The binder covers a largely nonpolar surface on a methyltransferase domain-containing protein from Desulfolutivibrio sulfoxidireducens, made up of a helical face and the edge of a neighbouring β-strand. The starting design, a 67-residue minibinder, lays its first helix against that face and pairs its first strand with the strand edge. All structures and outcomes here are computational predictions, and none comes from an assay.

Target sequence: MHFLTFDEYLGQIAASGRAYWKKSASERWEYLAAAMGMAQVYMPESLLEIGSAGLKCSRDSICIDTNRDFPAEVYHDICEVPWPFKDKEFDMVLALQVFEHLKGHQRESFQEVKRVSKSFILSIPYKWKRDPGNCHNNLSESDLYAWTGMHPNCMAIVGHPRRLRLVARYAFE

Starting binder sequence: MKLSMEPEEALKFLKLLSKLEDEIDKEAFEKVEELIKKAVKEGFKSGVYILDFDSGKLFKKKSEEER

Folding the sequences together gives this model.
């Protein structure tokens, strides 16, 4: 499985034609590199990327997204279960900066992650200060536990002190 | 950066991360790598460790059985 380098990632941003991502590229790379490094420890042969917005971590992945403005192999809202995949279809699922947006559907969506995959890597904004109603506000390990009912087998806290990201991996049977 | 993972996984992760980042603090990397290798050699092969790169310290994370 081919994971992108920084230069390939920048090429992806350039090809998108979206200046917004160019401005945040280095900051986002910090959690993307951590997630890709963590994924490569386990050498997955099949990968589902959730909500990548056209910025893939791997050329060989299947991407699923709700927004048809972004290129993806599958268009489906991951809050709507079941997902259009078979049991254990993927060695790994990536959901980077996605689960905080699922507004009460995190547990249900996580159960589908467990159904379709053998392992999972997610990232969240970590202990950010926002208004109490903001989905990015003060997320931590306790939110991950509330969503998953599990402890991750790997974690990395990365990024600038004011924009920390937590990257976590879960292994299933 | 702070890591929480098994020592052998941490070594693989650090090696992979060094290929992805443009620049890494070589002295800090080597210090942490030596701490992990020493822990593995002394029989600390299992369990999750906390690696604090800012302090250069390694801690064994408490197991679920200890909670």
């Amino acid at each position: 499985m081919h994971f992108l380098t920084f230069d390939e990632y920048l090429g992806q941003i350039a090809a998108s034609g979206r200046a917004y991502w160019k401005k945040s590229a280095s900051e986002r790379w910090e959690y993307l590199a951590a997630a890709m490094g963590m994924a490569q420890v386990y050498m997955p042969e099949s990968l589902l990327e959730i909500g990548s917005a056209g910025l893939k971590c791997s050329r060989d992945s299947i991407c699923i997204d709700t927004n048809r403005d972004f290129p993806a192999e599958v268009y489906h809202d991951i809050c709507e279960v079941p997902w259009p995949f078979k049991d254990k279809e993927f060695d790994m699922v990536l959901a980077l900066q996605v689960f905080e947006h699922l507004k009460g559907h995190q547990r249900e969506s996580f159960q589908e992650v467990k159904r379709v995959s053998k392992s999972f890597i997610l990232s969240i904004p970590y202990k950010w200060k926002r208004d109490p109603g903001n989905c990015h506000n003060n997320l931590s390990e306790s939110d991950l536990y509330a969503w998953t009912g599990m402890h991750p087998n790997c974690m990395a806290i990365v990024g600038h002190p004011r924009r920390l990201r937590l990257v976590a991996r879960y292994a299933f049977e | 950066m702070k890591l929480s993972m098994e020592p052998e996984e941490a070594l693989k992760f650090l090696k992979l991360l060094s290929k992805l980042e443009d620049e890494i603090d070589k002295e800090a990397f080597e210090k942490v790598e030596e701490l992990i290798k020493k822990a593995v050699k002394e029989g600390f092969k299992s369990g999750v460790y906390i690696l604090d790169f800012d302090s250069g310290k390694l801690f064994k994370k408490k197991s679920e059985e200890e909670r």

Each round edits the baseline, meaning the best design so far. Edits always refer to binder residues.

## Round 1

The edit p.Leu17Ala shortens a first-helix residue that rests on target Ala33. The variant is predicted to underperform the baseline. No reliable binding pose emerges. Because Ala33 offers only a methyl group, the binder probably needs a longer side chain to reach it.

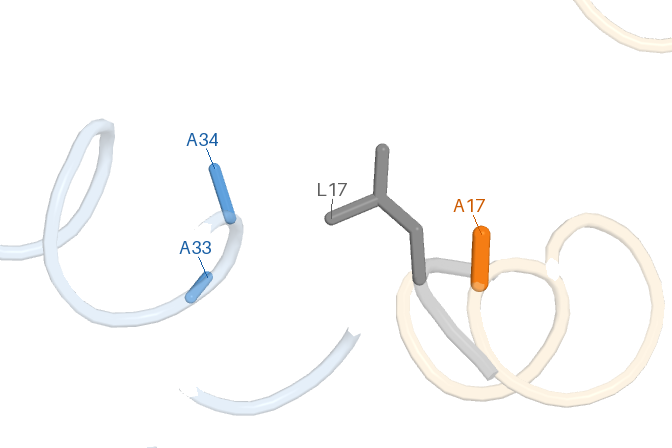
The edit p.Leu17Ala, laid onto the earlier pose near target Ala33 and Ala34, with the old side chain gray, the new one orange and target residues blue. Throughout, dashed lines are the polar contacts of just the one model drawn; the discussion ignores those that don't recur across predictions.

## Round 2

Leu20, in the first helix, lies against target Trp29, Ala33 and Met36 and makes a backbone hydrogen bond to Trp29. Versus the baseline, p.Leu20Met is probably about as good a binder, and it is not adopted. Met20 keeps Ala33 and Met36 but loses Trp29, suggesting that a flexible hydrophobic chain of similar size is enough.

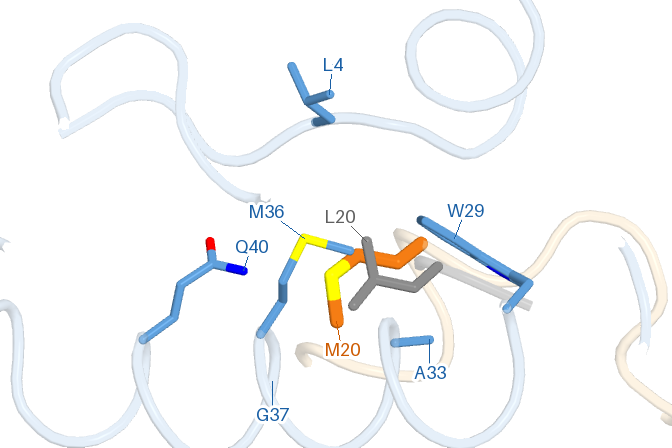
The edit p.Leu20Met with target Trp29, Ala33 and Met36.

## Round 3

The edits p.Leu3Tyr and p.Leu16Tyr replace a strand residue touching target Ala156 and a helix residue touching target Gln40 and Val41. The variant is predicted to bind less strongly than the baseline. Its placement is uncertain. A rigid aromatic ring may crowd either site, but the two effects cannot be separated.

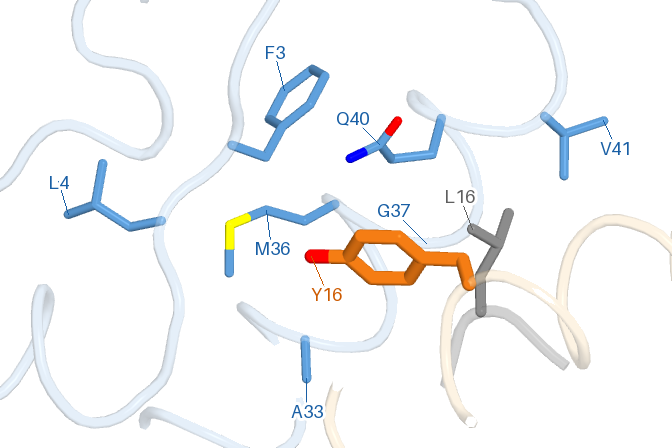
The edit p.Leu16Tyr with target Gly37, Gln40 and Val41.

## Round 4

Here p.Glu9Trp replaces a helix residue that contacts target Val41 and Tyr42 and hydrogen-bonds to the latter, while p.Lys61Trp replaces a loop residue grazing target Met155. With both made, binding is expected to be poorer. The complex has no dependable pose. Tryptophan cannot accept a hydrogen bond as a carboxylate does, which may matter, as may the bulk added at either position.

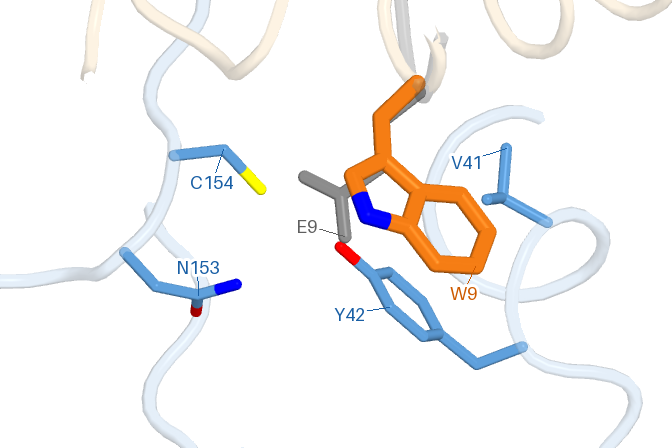
The edit p.Glu9Trp with target Val41 and Tyr42.

## Round 5

The edit p.Met1Gln alters the terminal residue lying on target Val158, and p.Leu20Val alters the contact with target Trp29, Ala33 and Met36. Under these edits, predicted affinity falls. No well-defined pose is found. Glutamine is more polar than methionine, and valine is shorter than leucine and less suited to helices, so either could weaken nonpolar packing.

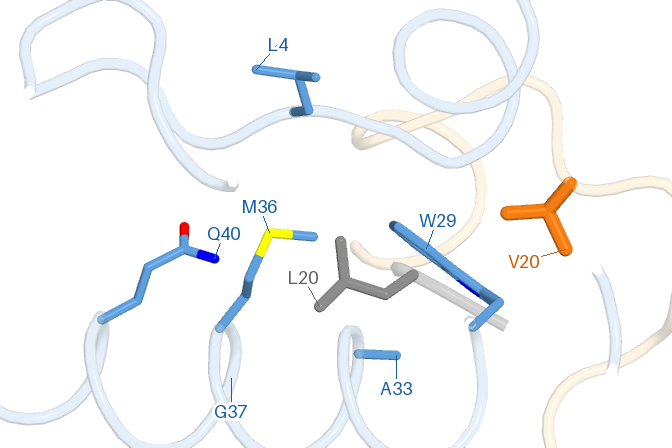
The edit p.Leu20Val, laid onto the earlier pose near target Trp29, Ala33 and Met36.

## Round 6

The edit p.Val48Glu places a charge on a loop residue that only brushes target Asn153. The variant is predicted to outperform the baseline and replaces it.

Glu48 makes no persistent target contact, but the interface shifts. Binder Met5 gains target Val41, binder Glu21 gains target Trp29, and binder Leu20 trades its backbone hydrogen bond to target Trp29 for one to target Phe6. Binder Leu3 and Ser4 lose their packing against target Ala156 and Met155, respectively. The benefit appears indirect, and these contacts do not establish its cause.

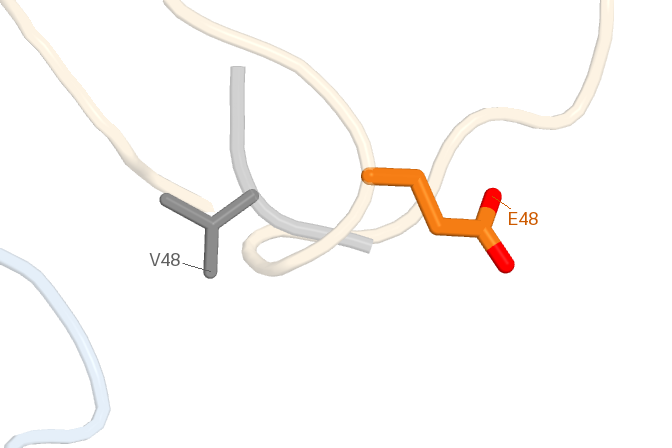
The edit p.Val48Glu, with the old binder laid onto the new pose and no target residue close enough to draw.

## Round 7

Lys12, in the first helix, leans on target Val41. Versus the baseline, p.Lys12Phe is probably the weaker binder. Phe12 still touches Val41, and binder Phe13 now does too, so the contacts leave the decline unexplained. Lysine may suit the site because its stem can pack while its charged tip stays in water.

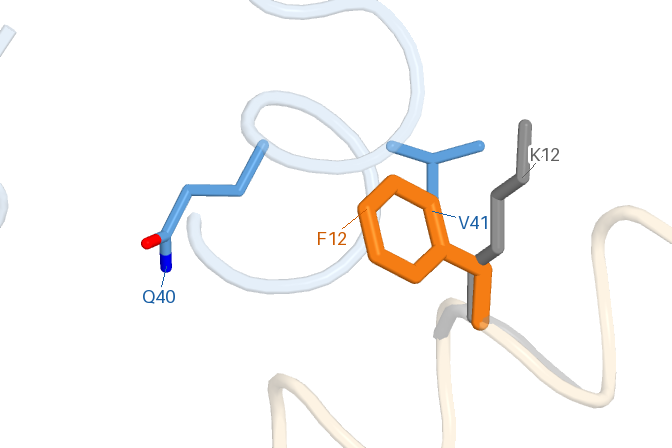
The edit p.Lys12Phe with target Gln40 and Val41.

## Round 8

The edit p.Met5Leu changes a loop residue now touching target Val41, Tyr42 and Cys154, and p.Glu9Pro removes the side chain that hydrogen-bonds to target Tyr42. The variant is predicted to bind far less strongly than the baseline. It cannot be placed with confidence. Proline lacks the carboxylate and can distort a helix, while leucine has less reach than methionine; either or both may be responsible.

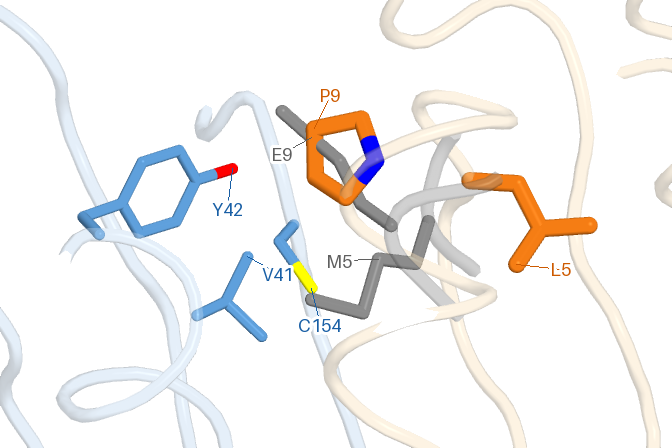
The edits p.Met5Leu and p.Glu9Pro with target Val41, Tyr42 and Cys154.

## Round 9

The edit p.Lys19Glu reverses the charge of a first-helix residue in marginal contact with target Thr5. If it is made, predicted binding is comparable, and the baseline stands. Glu19 is just as peripheral, and binder Glu21 loses its packing on target Trp29. Charge at position 19 seems to matter little.

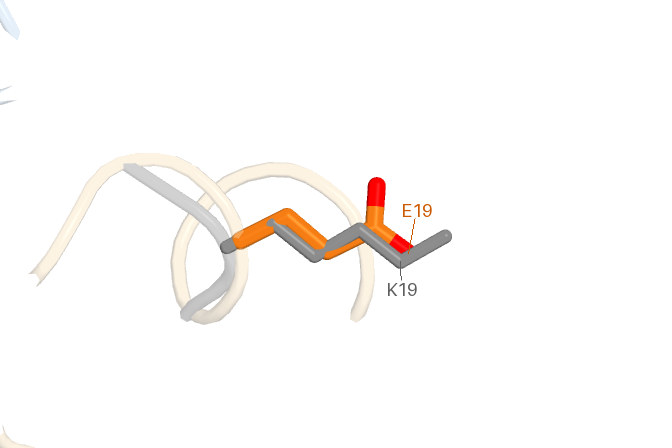
The edit p.Lys19Glu, with no target residue close enough to draw.

## Round 10

The edit p.Glu9Asp shortens the acid that contacts target Val41 and Tyr42, and p.Glu21Leu replaces a loop residue that touches and hydrogen-bonds to target Trp29. Under this pair, predicted affinity rises sharply, and the variant becomes the baseline.

Asp9 keeps both contacts and the hydrogen bond to Tyr42, whereas Leu21 only skims target Trp29 and Ala33. Binder Leu20 regains its backbone bond to target Trp29 in place of that to Phe6, binder Met5 leaves target Val41, and binder Asp22 no longer sits close to the like-charged target Asp7. Reduced repulsion could help, as could a shorter acid with less flexibility to lose on binding. Neither edit can be credited alone.

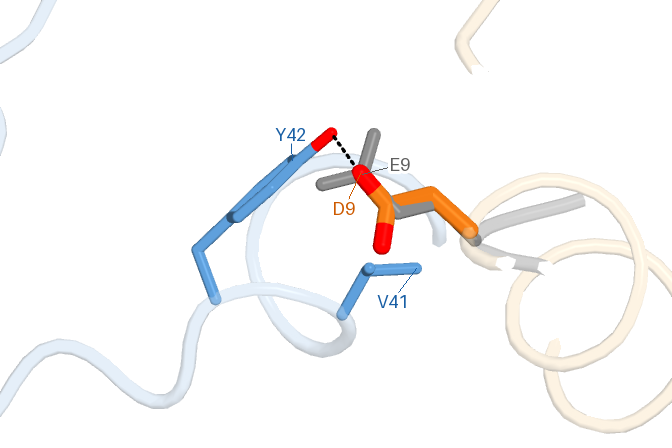
The edit p.Glu9Asp with target Val41 and Tyr42.

## Round 11

The edits p.Lys31Arg and p.Ala39Ile fall in the second helix, where neither residue has lasting target contact. The variant is predicted to fall far short of the baseline. Both new residues also stay off the target. Binder Lys2, Leu16 and Ile24 gain packing on target Ile157, Gly37 and Phe6, respectively, while binder Ser46 loses its hydrogen bond to the backbone of target Asn153. A disturbed binder fold is possible, though the edits are not separated.

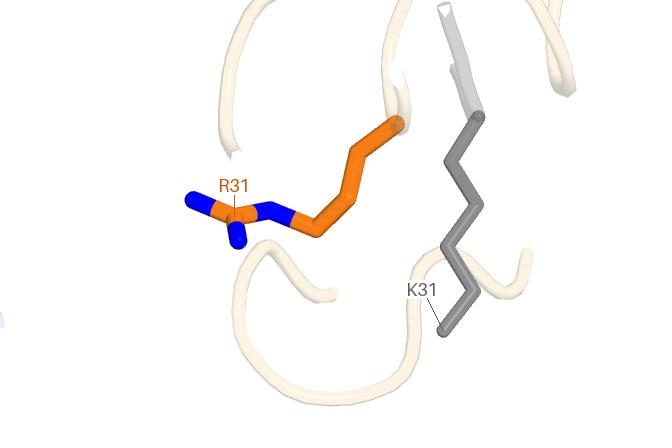
The edit p.Lys31Arg, with the old binder laid onto the new pose and no target residue close enough to draw.

## Round 12

Phe53 is a loop residue with no regular target contact. Versus the baseline, p.Phe53Leu is probably a much weaker binder. Leu53 likewise stays off the interface, so target contacts offer no explanation. The ring may support the binder's own core.

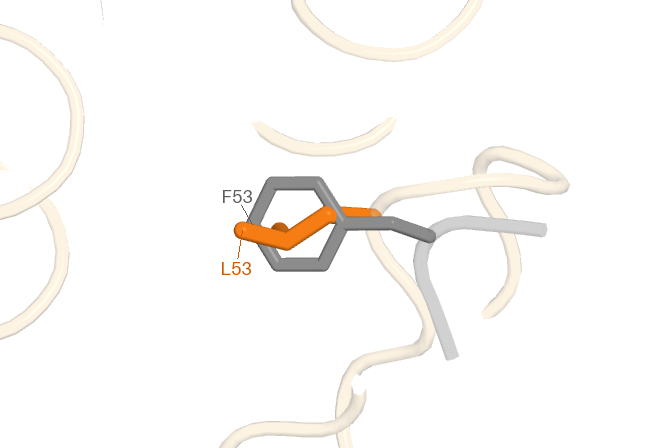
The edit p.Phe53Leu, with no target residue close enough to draw.

## Round 13

The edit p.Leu58Val trims a residue in the third strand that makes no sustained target contact. The variant is predicted to bind much less strongly than the baseline. Val58 gains no contact, although binder Leu21 settles onto target Ala33. The smaller side chain may leave a gap within the binder.

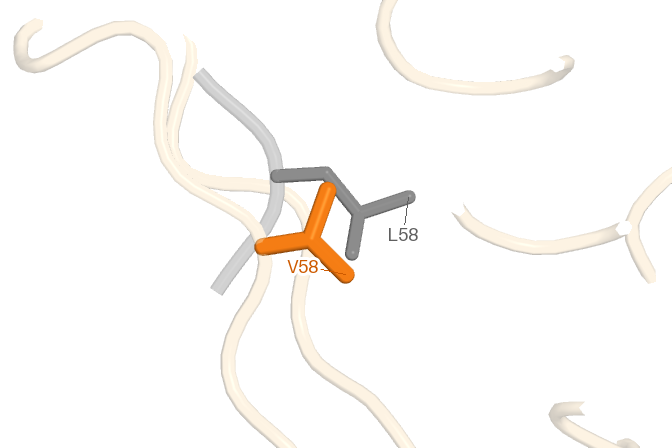
The edit p.Leu58Val, with no target residue close enough to draw.

## Round 14

The edits p.Leu16His and p.Leu17Arg replace the helix leucines that cover target Gln40 and Val41, and target Ala33, respectively. With both made, binding is expected to be poorer.

His16 keeps its partners and adds target Gly37. Arg17 touches target Ala33 and Ala34 and forms a salt bridge and a hydrogen bond with target Glu30, the latter to its backbone. The binder's first strand gains packing, but its Ser46 loses the bond to target Asn153. The cost of stripping water from polar groups on this nonpolar face may outweigh the added contacts.

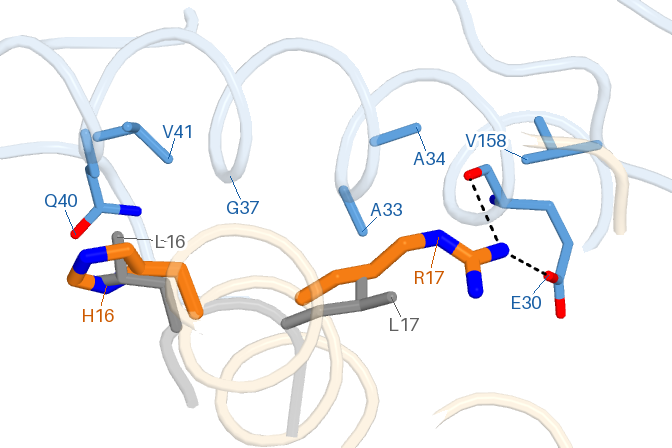
The edits p.Leu16His and p.Leu17Arg with target Glu30, Ala33, Gly37, Gln40 and Val41.

## Round 15

Ser4, in the first strand, pairs with target Met155 through a backbone hydrogen bond. Under p.Ser4Leu, predicted affinity drops steeply. Leu4 keeps that bond and packs against Met155, and binder Met5 gains target Met38, but binder Ser46 again loses its bond to target Asn153. The extra bulk may shift how the binder sits along the strand.

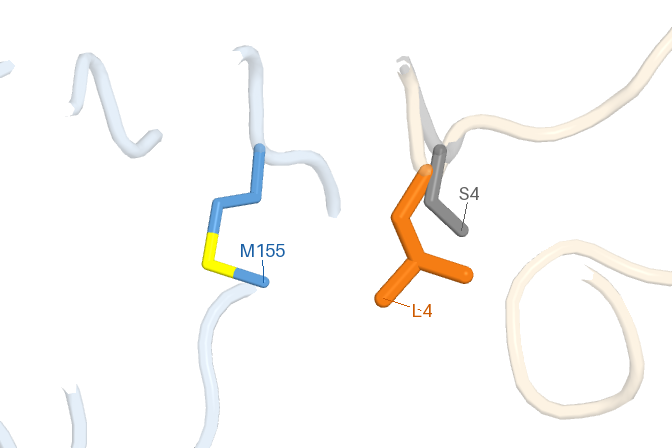
The edit p.Ser4Leu with target Met155.

## Round 16

The edit p.Glu8Lys reverses a first-helix charge that has no stable target contact. The variant is predicted to roughly match the baseline, which is kept. Lys8 also makes no lasting contact, consistent with a position facing solvent.

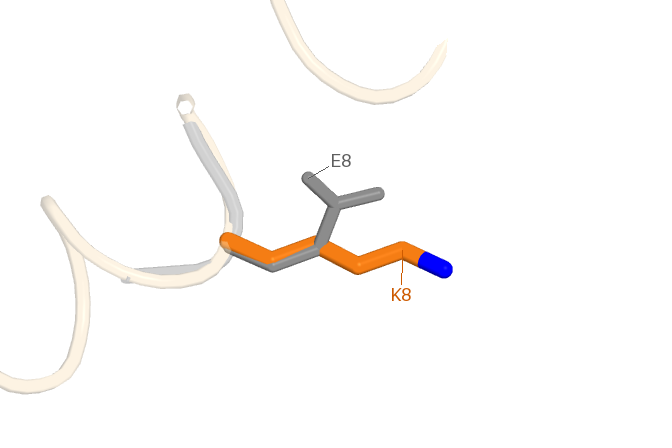
The edit p.Glu8Lys, with no target residue close enough to draw.

## The resulting design

The best design comes from round 10 and carries p.Glu9Asp, p.Glu21Leu and p.Val48Glu. It is predicted to bind far better than the starting design, with a confidently modelled interface.

Final binder sequence: MKLSMEPEDALKFLKLLSKLLDEIDKEAFEKVEELIKKAVKEGFKSGEYILDFDSGKLFKKKSEEER

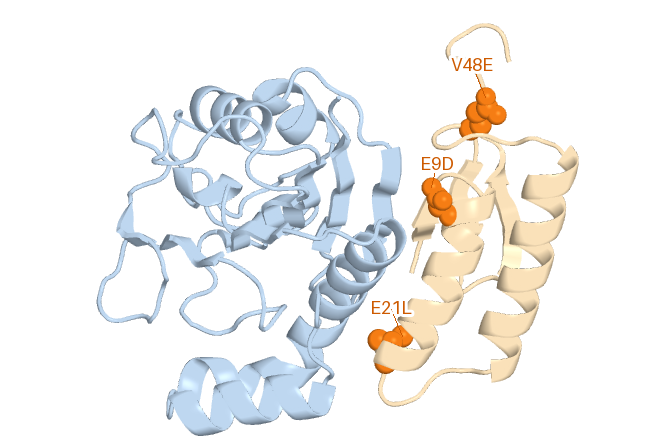
The whole final complex, with the target pale blue, the binder pale orange and side chains that differ from the start as orange spheres.

## What the target favors

On the helical face, the predictions favor a hydrophobic row: binder Phe13 over target Ala34, Gly37 and Met38, Leu16 over Gln40 and Val41, Leu17 over Ala33, and leucine or methionine at position 20 over Ala33 and Met36. At one end, binder Lys12 suits target Val41, and an acid at position 9 hydrogen-bonds to target Tyr42. Aspartate there is favored in combination with Leu21.

Along the strand, the favored design pairs the backbones of binder Lys2 and a small Ser4 with target Ile157 and Met155, flanked by binder Met1 on target Val158 and Met5 on Cys154. Binder Ser46 bonds to target Asn153, a link missing from several variants predicted to be weaker, and binder Asp22 rests on target Phe6.

Away from direct contact, the predictions favor Glu48, Phe53 and Leu58 in the binder and tolerate either charge at positions 8 and 19. They disfavor alanine at 17, leucine at 4, phenylalanine at 12, polar replacements at 16 and 17 together, and the paired enlargement of 31 and 39, even where such edits add contacts.